The target is YtxJ, a bacillithiol system redox-active protein from Flavobacteriaceae. The sequence used here may be one domain of it.

Target sequence: MGLFDDLFGKNDNLKSNSSLNWNYLEETDLNQIDETSFKKPVVLFKHSTRCIISKMALKEFEKQHSISSDKMDLYLLDLLNHRHISNEIAERYAVTHQSPQILVISEGKCIYHNSHDGINANHLKAFV

The starting design, a 68-residue minibinder: GDEEIKKVIEKLMGDPKAWRIMKRIMRRIAERNGIKLDDDAAIYDFAYQYLKKNGDISDDDYLDIDFQ

Predicted starting complex, target first:
Amino acid sequence: MGLFDDLFGKNDNLKSNSSLNWNYLEETDLNQIDETSFKKPVVLFKHSTRCIISKMALKEFEKQHSISSDKMDLYLLDLLNHRHISNEIAERYAVTHQSPQILVISEGKCIYHNSHDGINANHLKAFV
Amino acid sequence: GDEEIKKVIEKLMGDPKAWRIMKRIMRRIAERNGIKLDDDAAIYDFAYQYLKKNGDISDDDYLDIDFQ
Repeated sequence: MGLFDDLFGKNDNLKSNSSLNWNYLEETDLNQIDETSFKKPVVLFKHSTRCIISKMALKEFEKQHSISSDKMDLYLLDLLNHRHISNEIAERYAVTHQSPQILVISEGKCIYHNSHDGINANHLKAFV
Repeated sequence: GDEEIKKVIEKLMGDPKAWRIMKRIMRRIAERNGIKLDDDAAIYDFAYQYLKKNGDISDDDYLDIDFQ
């Protein structure tokens, strides 16, 4: 193969997302998200499972994310099945819905958000 | 397969907003690995190899960004 196989070879053999402890937003309870956010930052990742940009953003985020679950909670929102939760997030935190999108919630407020190619797991290190 | 990957990239190239986002993502990945992507042809080739290795593409996947 070539240089590209060397760059991506480990990803093929390690196509597991098990290094991250995703919580899944499948029922609306943003009060609990806010409550948790007083103890440690909570990350909400809005993901569209059939969108190629969203798939790439999530995959790259998972490869680069290194923050312990003791210091930060991660929540994944499936936009195809739970779009109403995304609308509630947008209203509560005053952040216009986008896809893919990441929000960091602390002390009941969104203190950071980014979307699309702006999603970068290394930026989250600033919040721990 | 190879034909599905090409169709997906060409679909992205036909959507200016999606293509700009794809190019930025590919450049960031390439730069992390010391590779400079100077033009669309280089980006196409890199994106092709990236999608081939990561294997998670269907030709019915959509480009749905910025909505709703």

The site on the target includes a helical stretch from Ile52 to Gln64, Arg83 in another helix, and loop residues such as Arg50, Ser99, His116 and Asp117. All structures and binding effects described here are computed, and nothing has been measured. Mutations are always in the binder, and each variant is compared with the baseline, the best design up to that point.

## Positions 50 and 63

Q: What is the effect of Tyr50→Arg + Leu63→Met?

A: The predicted effect is strongly negative, and the variant cannot be placed reliably on the target. Tyr50, in helix 3, had lain against target Phe8, Met56 and Glu60 and hydrogen-bonded to Glu60. Loop residue Leu63 was peripheral, so losing the ring is the likelier cause.

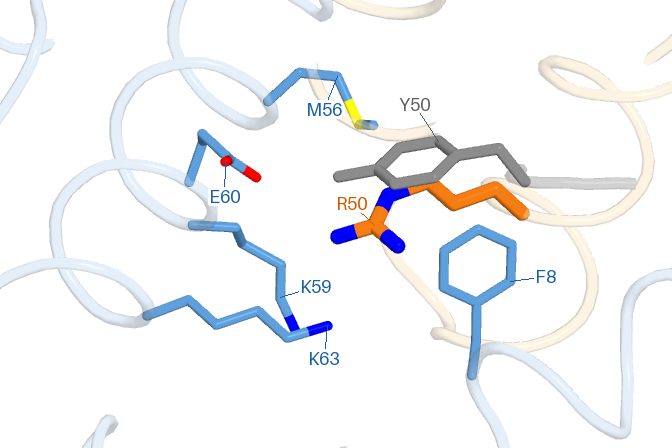
Tyr50→Arg near target Phe8, Met56 and Glu60, with the old side chain gray, the new one orange and target residues blue. These views use one predicted model apiece and draw its polar contacts as dashes; the description keeps to bonds found in a majority of the models.

## Positions 18 and 32

Q: How does Ala18→Trp + Arg32→Ser fare?

A: It is predicted to be neutral. In helix 2, Trp18 reaches target Ile53 and His116, where alanine only grazed Ile53, while Ser32 gives up a salt bridge to target Glu60. Gain and loss may cancel, or both may be small.

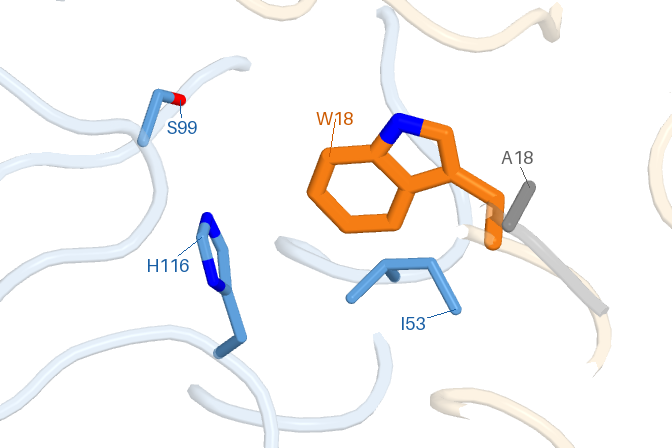
Ala18→Trp beside target Ile53, Ser99 and His116.

## Positions 32 and 61

Q: What follows from Arg32→Leu + Asp61→Trp?

A: The variant is inferior by the score. Leu32 cannot pair with target Glu60, and Trp61, in the loop after helix 3, loses aspartate's salt bridges to target Arg50 and Lys55. Neither new side chain makes much contact, which may leave the lost pairings uncompensated.

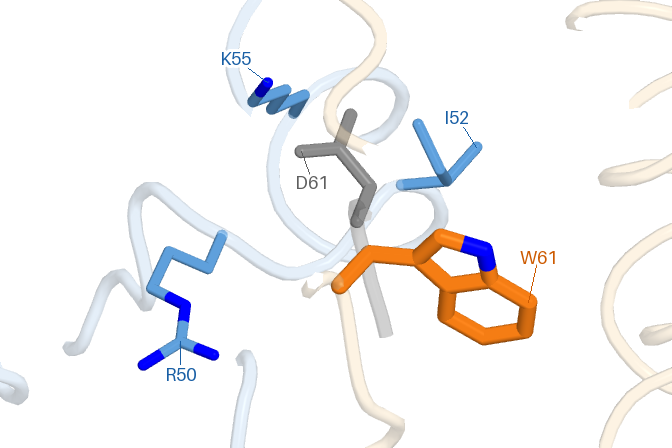
Asp61→Trp with target Arg50, Ile52 and Lys55.

## Positions 51 and 64

Q: Does Leu51→Trp + Asp64→Glu matter?

A: The predicted effect is negligible. Leu51 in helix 3 skims target Met56, whereas tryptophan settles against both Ile52 and Met56. Loop position 64 stays at the fringe of target Cys51. Extra nonpolar contact does not guarantee a gain.

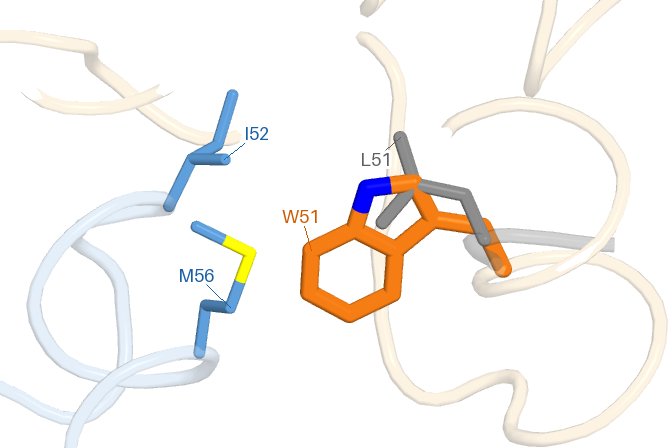
Leu51→Trp next to target Ile52 and Met56.

## Position 55

Q: What does Gly55→Phe do?

A: It is predicted to be beneficial and becomes the baseline. Glycine, just after helix 3, made no lasting contact. Phenylalanine lies against target Ile52, Lys55, Met56 and Lys59. Lysine stems are nonpolar, so the ring probably covers a largely greasy patch, outweighing the backbone hydrogen bonds lost nearby.

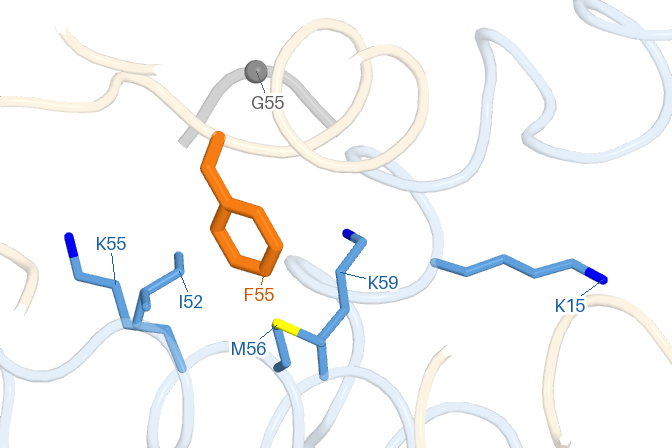
Gly55→Phe among target Ile52, Lys55, Met56 and Lys59.

## Position 53

Q: How does the charge reversal Lys53→Glu compare?

A: Predicted binding is about unchanged. Lys53 in helix 3 rests on target Phe8, and glutamate lets go of it, suggesting that this contact contributes little.

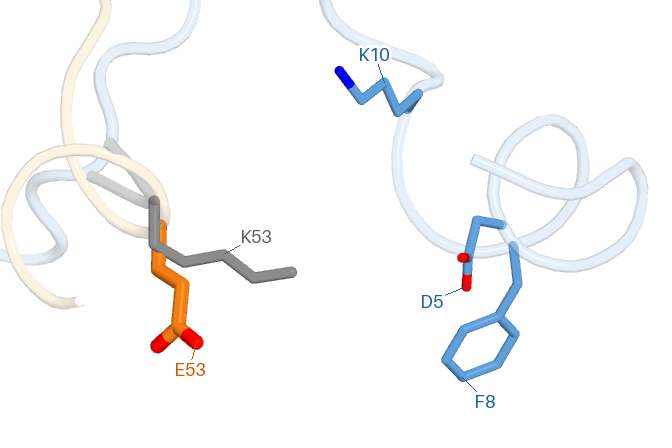
Lys53→Glu near target Asp5, Phe8 and Lys10.

## Positions 50 and 57

Q: What comes of Tyr50→Lys + Ile57→Met?

A: The pair is predicted to be strongly deleterious. Met57 keeps the loop's contact with target Ile52. Lys50, however, loses tyrosine's packing and its hydrogen bond to target Glu60, and brings a positive charge close to target Lys63. Both substitutions at position 50 point to a need for the ring, though neither is tested alone.

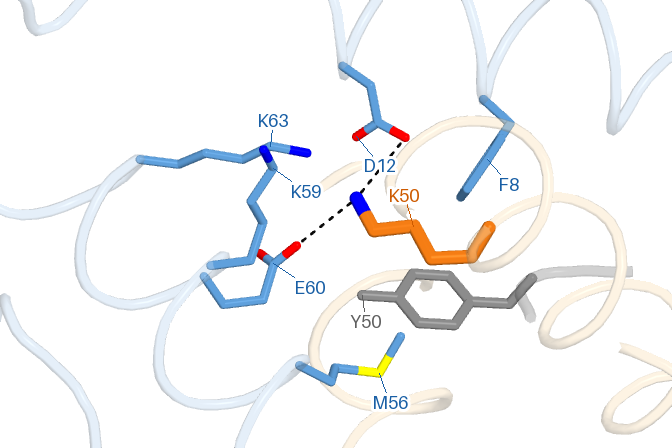
Tyr50→Lys with target Phe8, Met56, Glu60 and Lys63.

## Positions 61 and 62

Q: What is the effect of Asp61→Met + Tyr62→Glu?

A: The variant is superior by the score, and both mutations are carried forward. Met61 drops the salt bridge to target Lys55, but Glu62 forms one with target Arg50, which tyrosine only brushed in the baseline. The loop's negative charge may be better placed here, although the two contributions cannot be separated.

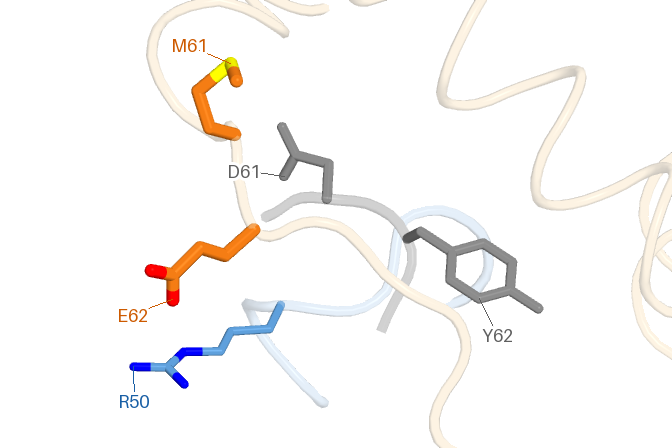
Asp61→Met + Tyr62→Glu near target Arg50, with the old binder laid onto the new pose.

## Position 43

Q: Does Ile43→Val change anything?

A: It is predicted to be neutral. Neither side chain at this helix 3 position stays in touch with the target, and the binder appears to tolerate one less carbon.

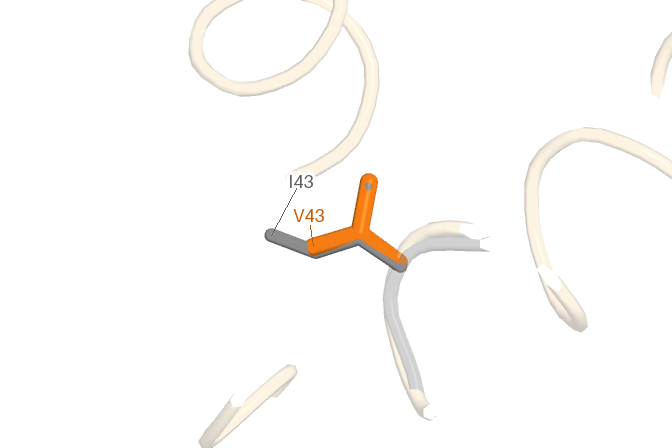
Ile43→Val, with the old binder laid onto the new pose and no target residue close enough to draw.

## Positions 22 and 32

Q: How does Met22→Arg + Arg32→Lys fare?

A: It is far inferior by the score, with no trustworthy model of the complex. In helix 2, Met22 had contacted target Met56, while Arg32 bonded to target Glu60 and Gln64. Lysine preserves the charge at 32, so placing arginine against a nonpolar surface seems the likelier problem.

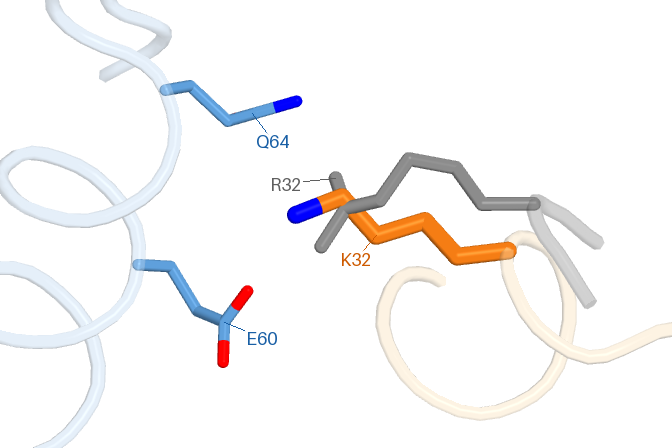
Arg32→Lys near target Glu60 and Gln64, with the variant laid onto the earlier design's pose.

## Positions 28 and 67

Q: What follows from Arg28→Lys + Phe67→His?

A: The predicted effect is neutral. In helix 2, Arg28 hydrogen-bonds to the backbone of target Asp117 and Ile119. Lysine keeps the Asp117 bond and adds a salt bridge there. In the tail, His67 leaves phenylalanine's partner, target His116, for Leu79, Leu80 and Arg83. These exchanges seem to balance.

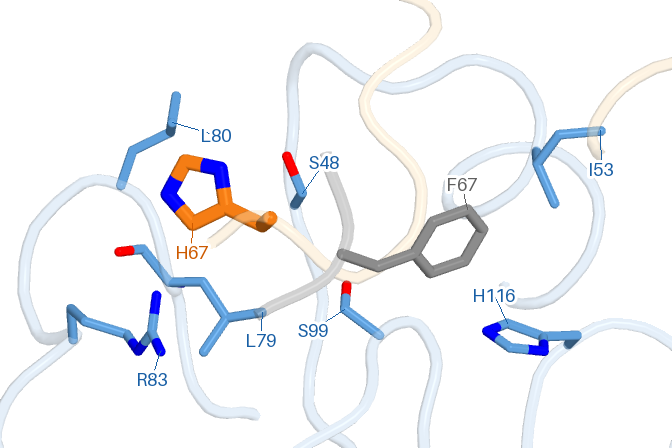
Phe67→His with target Leu79, Leu80, Arg83 and His116.

## Positions 18 and 63

Q: What does Ala18→Pro + Leu63→Glu do?

A: The score rates it level with the baseline. Proline, like alanine, only grazes target Ile53. Glu63 replaces a faint contact with target Cys51 by a hydrogen bond to the backbone of Ile52, perhaps gaining little because water can satisfy the same groups.

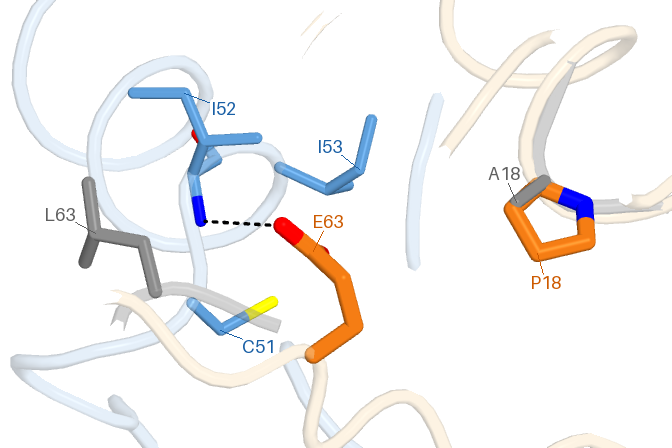
Ala18→Pro + Leu63→Glu near target Cys51, Ile52 and Ile53, with the old binder laid onto the new pose.

## Positions 62 and 63

Q: How does Glu62→Lys + Leu63→Lys compare?

A: It is predicted to be deleterious. The salt bridge from Glu62 to target Arg50 disappears, and neither lysine finds a partner. Positive charges probably suit this loop poorly because the facing target surface carries Arg50 and Lys55.

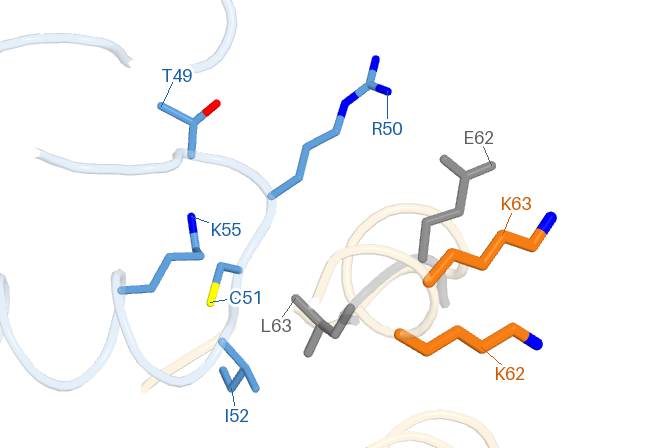
Glu62→Lys + Leu63→Lys opposite target Arg50, Cys51, Ile52 and Lys55.

## Positions 17 and 55

Q: What comes of Lys17→Val + Phe55→Tyr?

A: The predicted effect is negative. Val17 in helix 2 loses a marginal contact with target His116, while Tyr55 meets the same target residues as phenylalanine. The contacts do not clearly explain the decline. An ill-placed hydroxyl and valine's poor helix-forming tendency are both possibilities.

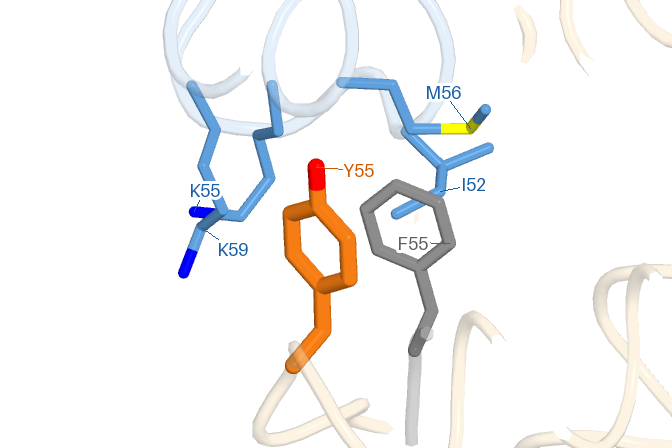
Phe55→Tyr beside target Ile52, Lys55, Met56 and Lys59.

## Position 55 again

Q: What is the effect of Phe55→Asp?

A: This variant is inferior by the score. Aspartate abandons the ring's contacts with target Ile52, Lys55, Met56 and Lys59. Binder Asp56 and Asp60 gain salt bridges to target Lys55 and Arg50, respectively, but these apparently cannot replace the nonpolar cover.

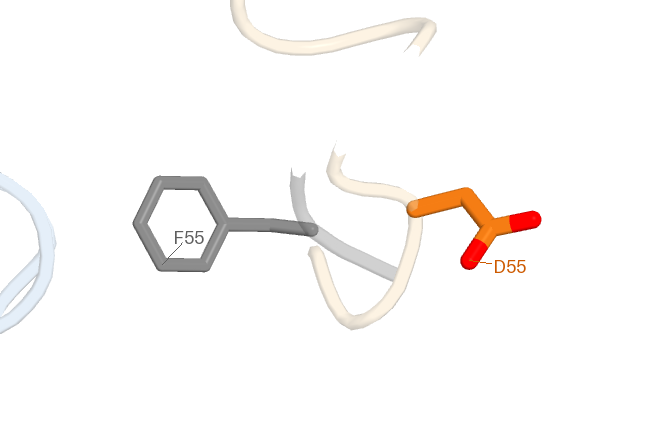
Phe55→Asp, with the old binder laid onto the new pose and no target residue near enough to draw.

## Positions 12 and 24

Q: Does Leu12→Glu + Arg24→Asn matter?

A: It is predicted to be neutral. Glu12 in helix 1 still leans on target Ile52 and Ile53, presumably through its carbon stem. In helix 2, Asn24 turns a salt bridge with target Asp117 into a hydrogen bond, so both positions keep their partners.

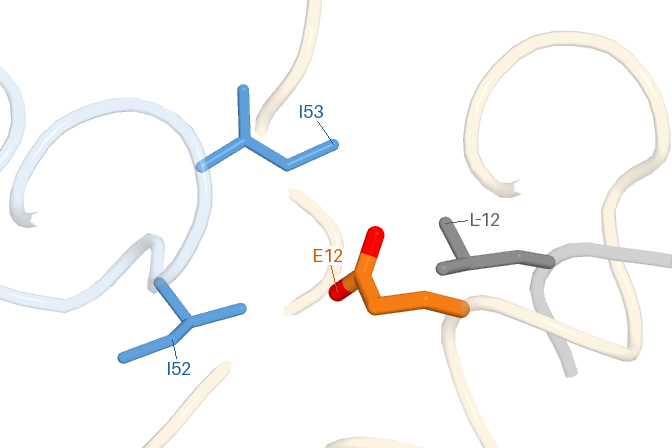
Leu12→Glu against target Ile52 and Ile53.

## Positions 67 and 68

Q: How does Phe67→Leu + Gln68→Leu fare?

A: The predicted effect is positive, and this becomes the baseline. Phe67 contacted target His116, whereas Leu67 also reaches Ile53 and hydrogen-bonds through its backbone to Ser99 and His116. Leu68 makes a backbone hydrogen bond to target Arg83, which glutamine only skimmed. Together, the leucines may seat the tail more closely.

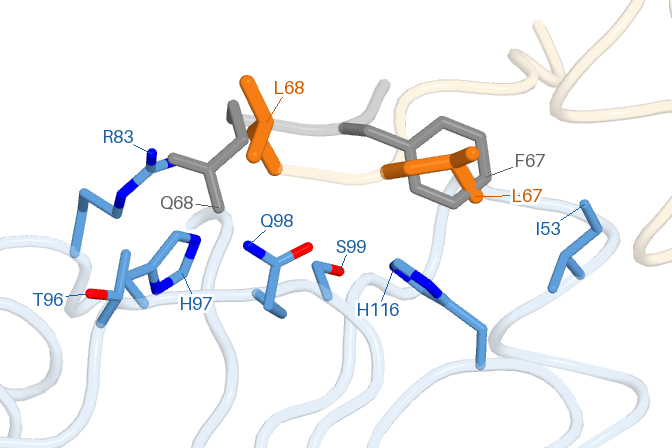
Phe67→Leu + Gln68→Leu with target Ile53, Arg83, Ser99 and His116.

## Position 68

Q: What does Leu68→Tyr do?

A: The predicted effect is negligible. The binder's last residue trades its backbone bond to target Arg83 for contact with Gln98, suggesting that the tip of the tail has more than one workable arrangement.

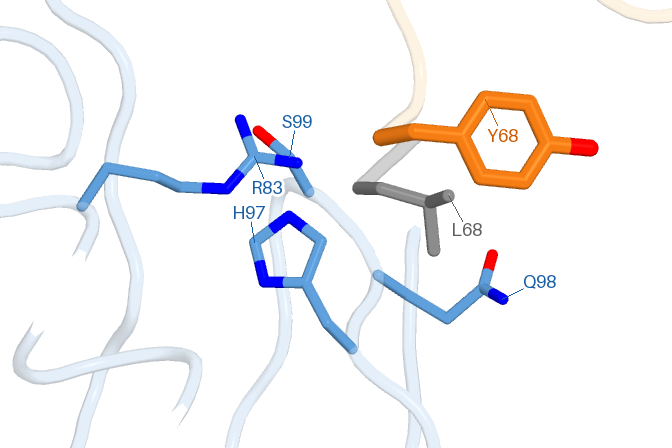
Leu68→Tyr near target Arg83, His97, Gln98 and Ser99.

## Position 22

Q: What follows from Met22→Arg?

A: It is predicted to be strongly deleterious, and no dependable bound arrangement emerges. Unlike the earlier pairing with Arg32→Lys, this variant isolates the mutation. Methionine rests against target Met56, where arginine would probably bury an unpaired charge.

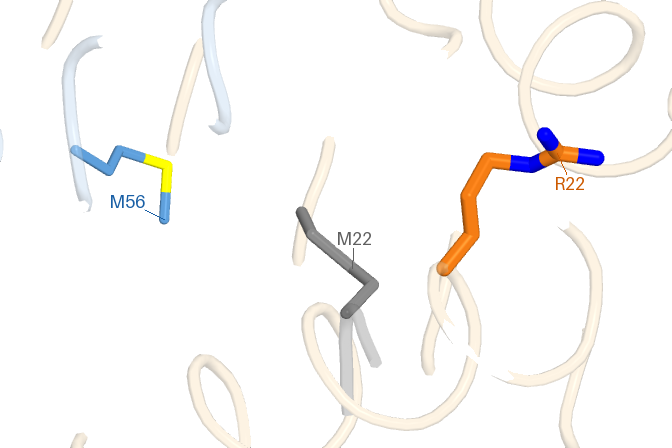
Met22→Arg beside target Met56.

## What the predictions favor

The best design carries Gly55→Phe + Asp61→Met + Tyr62→Glu + Phe67→Leu + Gln68→Leu. It is far superior to the start by the score, and its interface is modelled with confidence.

Final sequence: GDEEIKKVIEKLMGDPKAWRIMKRIMRRIAERNGIKLDDDAAIYDFAYQYLKKNFDISDDMELDIDLL

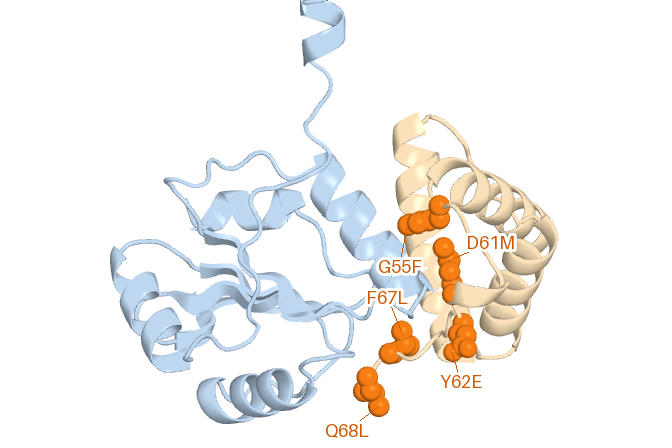
The final complex, with the target pale blue, the binder pale orange and side chains that differ from the start as orange spheres.

The predictions favor nonpolar cover around target Met56. Binder position 22 suits methionine, position 50 suits tyrosine, which also hydrogen-bonds to target Glu60, and position 55 suits phenylalanine. Further along, Leu67 meets target Ile53 and His116, with its backbone bonded to Ser99.

Around this core, the predictions favor an acidic loop facing target Arg50, although the final Glu62 holds it through a backbone hydrogen bond instead of the earlier salt bridge. Polar side chains at binder positions 24 and 28 suit target Asp117, while positions 12, 18, 43, 53 and 68 tolerate the substitutions tried.

The clearest things to avoid are arginine at binder position 22 and aspartate at 55. Judging from paired mutations, positive charge at 50 or at 62 and 63 is also disfavored.